A phenylalanine on the target's surface marks one end of the site we are looking at, and a helical face runs away from it toward a pair of histidines. The target is cell division protein ZapA from a Bacteroidota bacterium, and its partner is a helical minibinder of 63 residues.

Here is the target sequence: MKDKLSIKVSIAGRIYPVTIERSEEENVRKAVKAINEKVSDYEKNFDIKDRQDLLAMASLNFASKSVELEHSSHKDERSILDRLEKADKLISAELGR

And here is the starting binder: STEEKKQEVLQAWKVVLKRVLEKYIAKADGERKRLLERFKREVSESKNLDELDEVKEEMAKSN

Computed backbone of the complex, before any changes:
């Protein structure tokens, strides 16, 4: 009960009362804003009015970005490992001479 | 695996976009209907999220 907040957030024009941790408030408000911005973009750009369709598209947009972020993180790790492997091979070759 | 997750997201996009396009195709006629049917075909033929993003951009421009 301590450290909890009761807030109301608007998502696609509907108000949801939610209870969250105080430490999460900024992130929740940013997430709600991002969702509503994407819903507005899809409604305007595709002339879509159905809220279920708009929310499905917004959800897929963020799911796609989440999967892409996972891929980029793994690619960065692989690139670092490749550079270390190259350096190791160069050092080994010099020592064997 | 990330590639499996990307394919799951791709298939989910296809379901949603097909449903949306079918609703608007039913209301359209003439050149608009043919354009929407082309988008539906291009959505179905997309092999990855990048190709689908290109179709989504074309759809947005044709609003």
């Amino acid at each position: 009960m301590k450290d909890k907040l009761s807030i109301k957030v608007s998502i696609a024009g509907r108000i949801y009362p939610v209870t969250i941790e105080r430490s999460e408030e900024e992130n929740v408000r940013k997430a709600v804003k991002a969702i509503n911005e994407k819903v507005s973009d899809y409604e305007k750009n595709f002339d879509i009015k159905d809220r279920q369709d708009l929310l499905a598209m917004a959800s897929l947009n963020f799911a796609s970005k989440s999967v892409e972020l996972e891929h980029s993180s793994h690619k960065d790790e692989r690139s670092i490992l490749d550079r270390l492997e190259k350096a190791d091979k160069l050092i080994s070759a010099e020592l064997g001479r | 695996s990330t590639e499996e997750k990307k394919q799951e997201v791709l298939q989910a996009w296809k379901v949603v976009l097909k449903r949306v396009l079918e609703k608007y195709i039913a209301k359209a006629d003439g050149e608009r209907k043919r354009l929407l049917e082309r988008f539906k075909r291009e959505v179905s033929e997309s092999k990855n999220l990048d190709e689908l993003d290109e179709v989504k951009e074309e759809m947005a421009k044709s609003n």

Every structure and binding effect we discuss is a computed prediction, with no measurement behind it. Each step edits the best design so far, which we call the baseline.

We begin in the binder's third helix with A60V, where the alanine rests against target Phe46. The edit is predicted to be tolerated, with no real gain, so we leave it behind. Valine keeps Phe46 and also reaches target Asn45, so there seems to be room for a little more bulk.

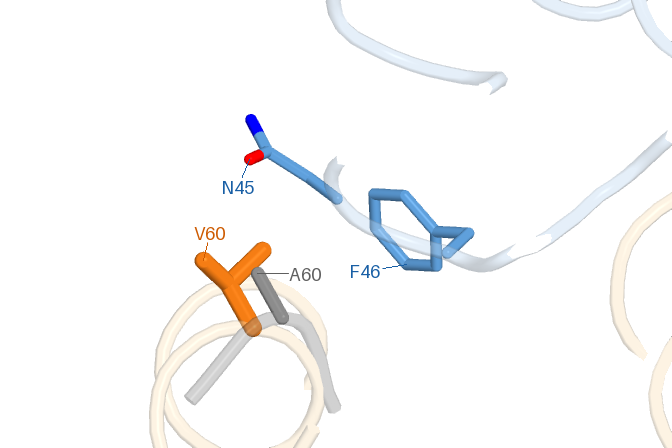
A60V beside target Asn45 and Phe46, with the old side chain in gray, the new one in orange and target residues in blue. Dashes in these pictures mark polar contacts in a single prediction; the discussion ignores those that don't recur across predictions.

Over in the first helix, V9D replaces a valine that sits on target Ser64. This is a far poorer predicted binder, with no reliable placement on the target. The likely trouble is the cost of burying a charge where a nonpolar side chain used to fit.

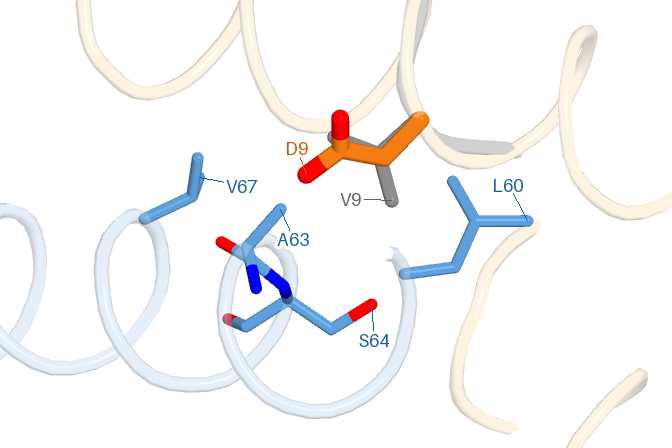
V9D laid onto the earlier pose, near target Leu60, Ala63, Ser64 and Val67.

Now take K5F/W13F. Binder Lys5 lies against target Val67 and forms a salt bridge with Glu70, while binder Trp13 covers target Met57, Leu60 and Asn61 and hydrogen-bonds to Ser64. The pair is inferior by the score, and its position is uncertain. Phenylalanine can make neither polar interaction, so either loss might matter.

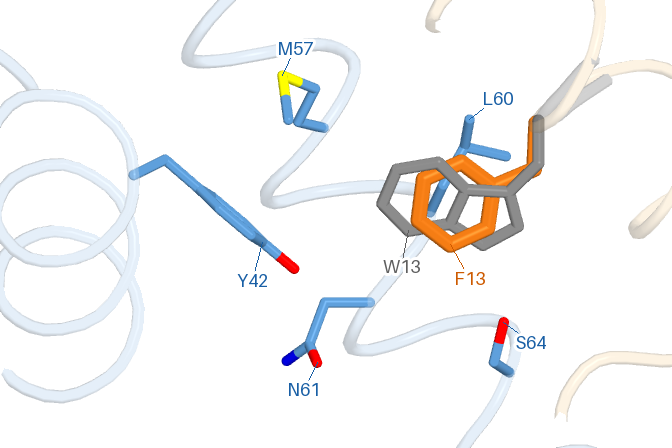
W13F laid onto the earlier pose, among target Tyr42, Met57, Leu60, Asn61 and Ser64.

V9M/L17R changes the valine on target Ser64 along with a first-helix leucine that only grazes target Met57. Together they are predicted to be severely damaging. No convincing complex emerges; methionine may be too long, or arginine may disturb nonpolar packing.

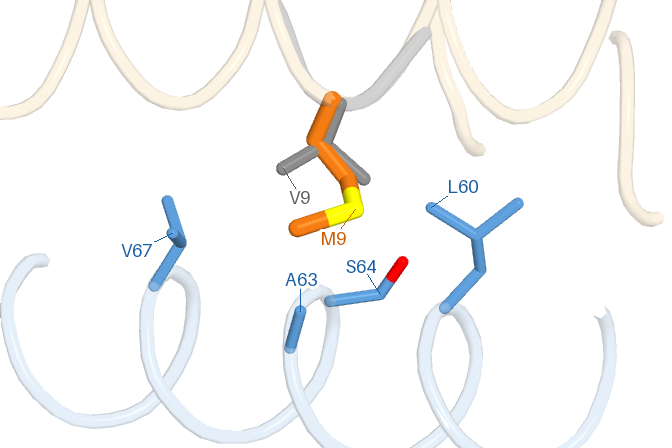
V9M overlaid on the earlier pose, with target Leu60, Ala63, Ser64 and Val67.

With R19E we edit a first-helix arginine that forms a salt bridge with target Asp53. We get a poorer predicted binder that cannot be placed with confidence. Glutamate would face the target's acidic Asp50 and Asp53, which makes repulsion a plausible cause.

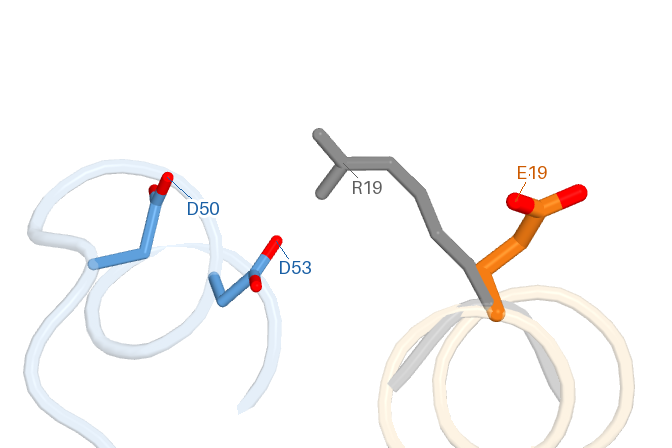
R19E near target Asp50 and Asp53.

K56M takes us to a third-helix lysine that just brushes target Phe46. This edit is predicted to be advantageous, and it enters the baseline. Methionine now packs against Phe46, probably because a flexible, uncharged, sulfur-containing chain suits an aromatic ring. It joins binder Met59 and Ala60 around that residue.

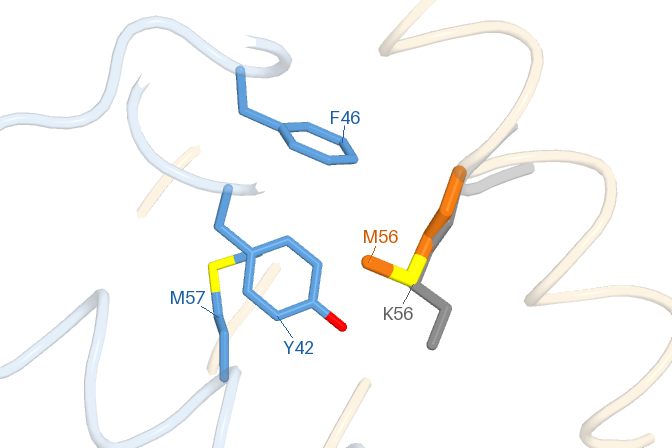
K56M with target Tyr42, Phe46 and Met57.

On that baseline comes T2V/V9I, where the binder's threonine touches target His71 and its valine touches Ser64. By the score it is about level, and neither edit is kept. Binder Val2 stays on His71, and Ile9 spreads across target Ala63, Ser64 and Val67, but binder Trp13 loses its hydrogen bond to Ser64. More contact does not necessarily bring an advantage.

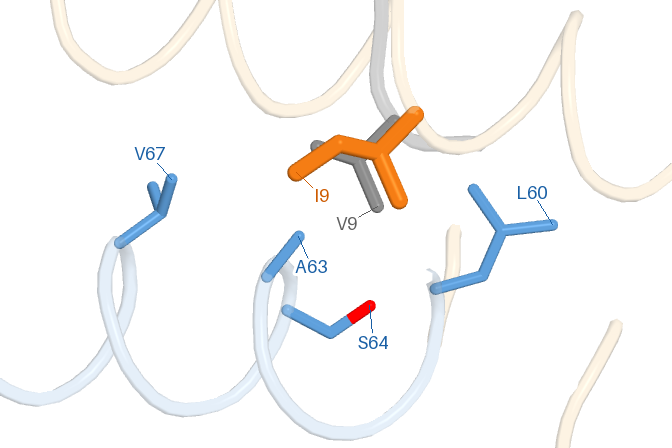
V9I, from the paired edit, with target Leu60, Ala63, Ser64 and Val67.

What about V9I alone, at that same contact with target Ser64? It is predicted to be tolerated, and the baseline stands. Isoleucine makes the same wider contacts, this time with no loss of the tryptophan's hydrogen bond. So its extra carbon apparently fits while adding little.

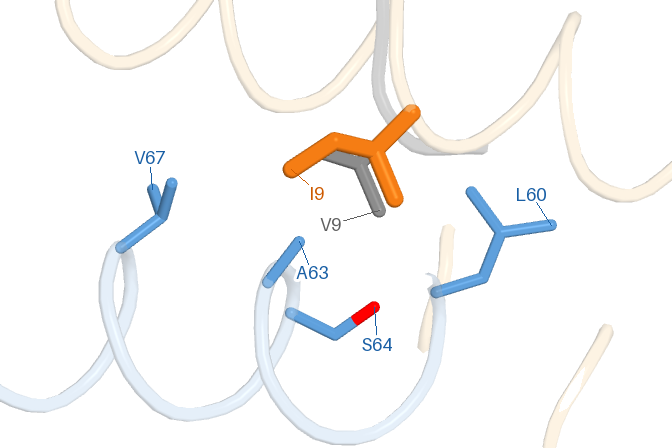
V9I alone, with target Leu60, Ala63, Ser64 and Val67.

The next step is L49F, at a third-helix leucine with only a glancing contact to target Ser64. It is far inferior by the score and yields no dependable pose. So faint a contact does not explain this; perhaps the ring upsets packing between the binder's own helices.

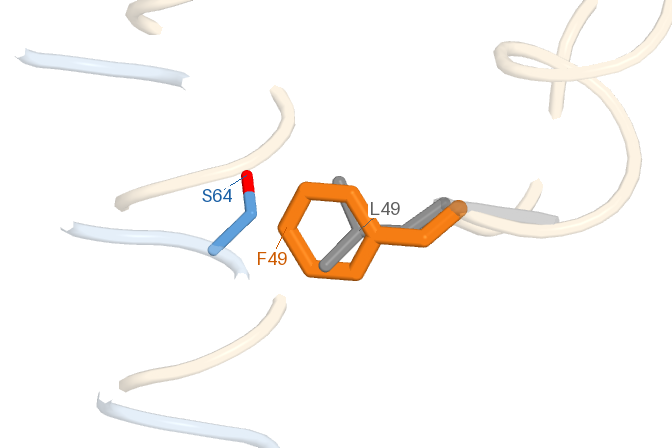
L49F laid onto the earlier pose, with target Ser64.

In A12P/N63I, the first-helix alanine sits on target Leu60, while the binder's terminal asparagine leans on target Asn45 and hydrogen-bonds to the backbone of Lys44 and Asn45. The result is a much poorer predicted binder with no settled placement. Proline tends to break helices, and isoleucine's side chain cannot hydrogen-bond, so both are suspects.

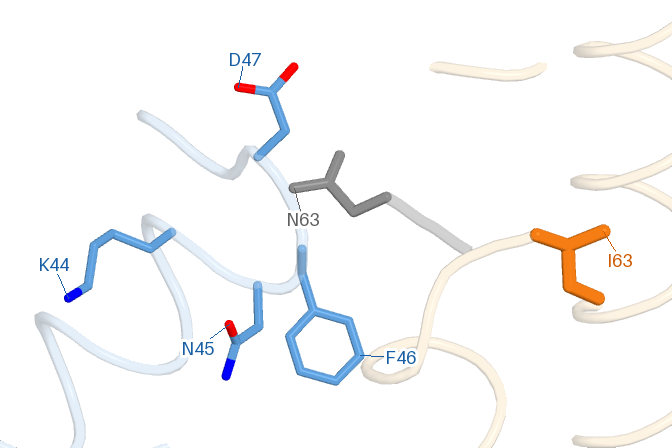
N63I overlaid on the earlier pose, beside target Lys44, Asn45, Phe46 and Asp47.

R19H/M59L alters the arginine paired with target Asp53 and a third-helix methionine lying against target Phe46. The combination is predicted to be very damaging, leaving the complex uncertain. Histidine is shorter and mostly neutral, and branched leucine may fit the ring less well, but we cannot separate their effects.

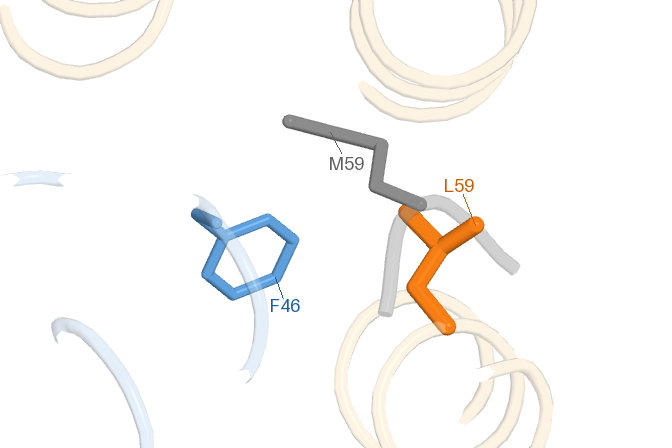
M59L next to target Phe46.

Consider Y24R/M56Y. Binder Tyr24, in the first helix, contacts target Ile48 and hydrogen-bonds to the backbone of Asp47, while binder Met56 meets target Phe46. By the score this variant is greatly inferior, and it gives no trustworthy contacts to inspect. A rigid tyrosine might crowd Phe46, or arginine might suit the target's loop poorly.

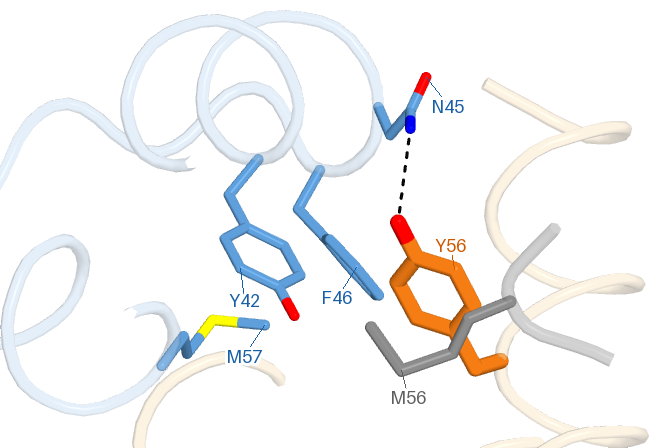
M56Y among target Tyr42, Asn45, Phe46 and Met57.

A12K/A60L replaces two binder alanines, one on target Leu60 and the other on target Phe46. It is a far poorer predicted binder, and the pose shifts. Binder Lys12 forms a salt bridge with target Asp88, while the new leucine meets target Lys38 and Tyr42 and makes a backbone hydrogen bond to Asn45. Binder Thr2 moves from target His71 to Glu77, and binder Lys5 loses Val67 and Glu70. Presumably one or both larger side chains cannot fit the original arrangement.

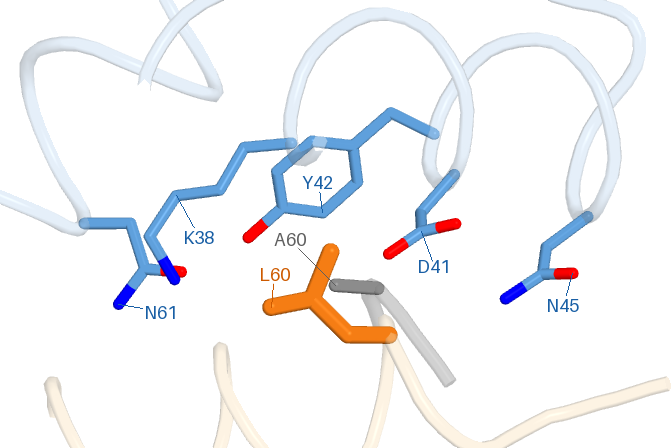
A60L with the old binder laid onto the new pose, near target Lys38, Asp41, Tyr42, Asn45 and Asn61.

V9P returns us to the binder's valine on target Ser64. This edit is predicted to be highly damaging, and no clear binding position survives. Proline lacks the backbone hydrogen that a helix relies on, so it probably distorts the first helix right at the interface.

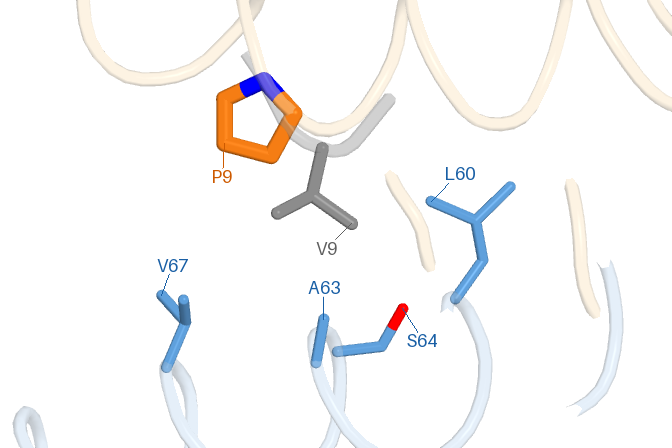
V9P laid onto the earlier pose, with target Leu60, Ala63, Ser64 and Val67.

W13M swaps out the tryptophan that spans target Met57, Leu60 and Asn61 and hydrogen-bonds to Ser64. On its own it makes a much poorer predicted binder, whose placement is unreliable. Being hydrophobic seems insufficient here, since methionine offers neither the broad ring nor its hydrogen-bond donor.

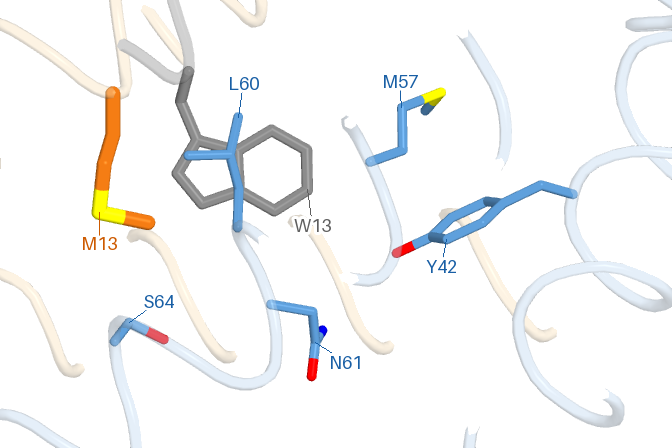
W13M among target Tyr42, Met57, Leu60, Asn61 and Ser64.

Now we have T2V/Y24K, changing the threonine on target His71 and the tyrosine at target Asp47 and Ile48. It is far superior by the score, and both edits join Met56 in the baseline. Binder Val2 touches target Glu70 as well as His71. Binder Lys24 gives up the packing on Ile48 but hydrogen-bonds to the target backbone at both Phe46 and Asp47, plausibly because its flexible, charged tip suits carbonyl oxygens. T2V made little difference alongside V9I, which points toward the lysine, though no variant tests Y24K alone.

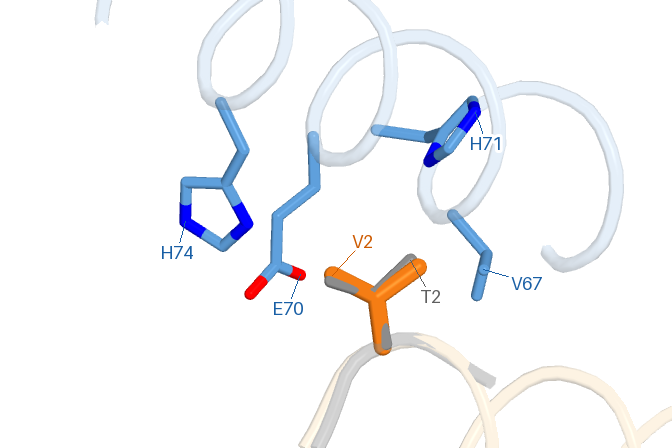
T2V near target Val67, Glu70, His71 and His74.

W13H/M56K edits the tryptophan over target Met57, Leu60, Asn61 and Ser64, together with the methionine on target Phe46. The pair is predicted to be strongly damaging and is set aside. Histidine retains only Leu60, while the restored lysine touches target Phe46 and Tyr42, hydrogen-bonding to the latter. Binder Val16 and Leu17 pick up target Met57, and binder Ala12 loses Leu60. Given the earlier single edits, both the smaller ring and the returning charge may contribute.

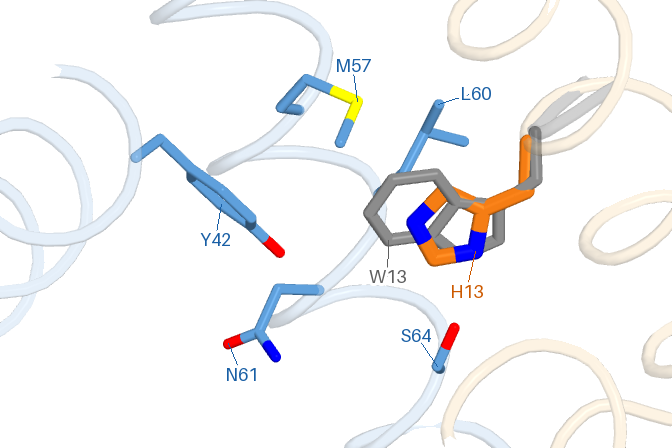
W13H with target Tyr42, Met57, Leu60, Asn61 and Ser64.

So the best design overall carries T2V/Y24K/K56M. It is a far better predicted binder than the starting design, and its interface is modelled with confidence.

Here is its sequence: SVEEKKQEVLQAWKVVLKRVLEKKIAKADGERKRLLERFKREVSESKNLDELDEVMEEMAKSN

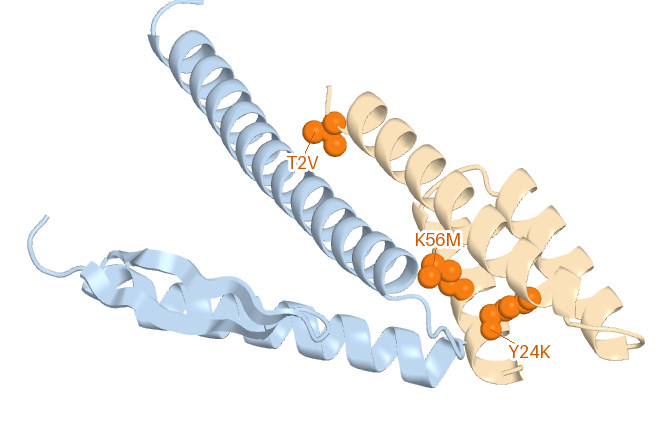
The whole final complex, with the target in pale blue, the binder in pale orange and side chains that differ from the start as orange spheres.

What does this target want, then? Along the binder's first helix, the predictions favor tryptophan at position 13, lying across target Met57, Leu60 and Asn61 and bonding to Ser64. They favor valine or isoleucine at position 9, and the best design keeps compact Ala12 and Val16 against target Leu60. Near the start of that helix, binder Val2 and Lys5 cover the stretch from target Val67 to His71.

Toward the target's acidic loop, the predictions favor positive side chains: binder Lys23 pairs with Asp50 and Asp53, and Lys24 reaches the target backbone. Arginine is preferred to glutamate at binder position 19, although its salt bridge is absent from the final model. Around target Phe46, they favor a nonpolar cradle of binder Met56, Met59 and a small residue at 60, with Asn63 bonding to the neighboring target backbone.

And they argue against proline in the first helix, acidic residues at binder positions 9 and 19, a smaller replacement for Trp13, phenylalanine at 49, and enlarging positions 12 and 60 together.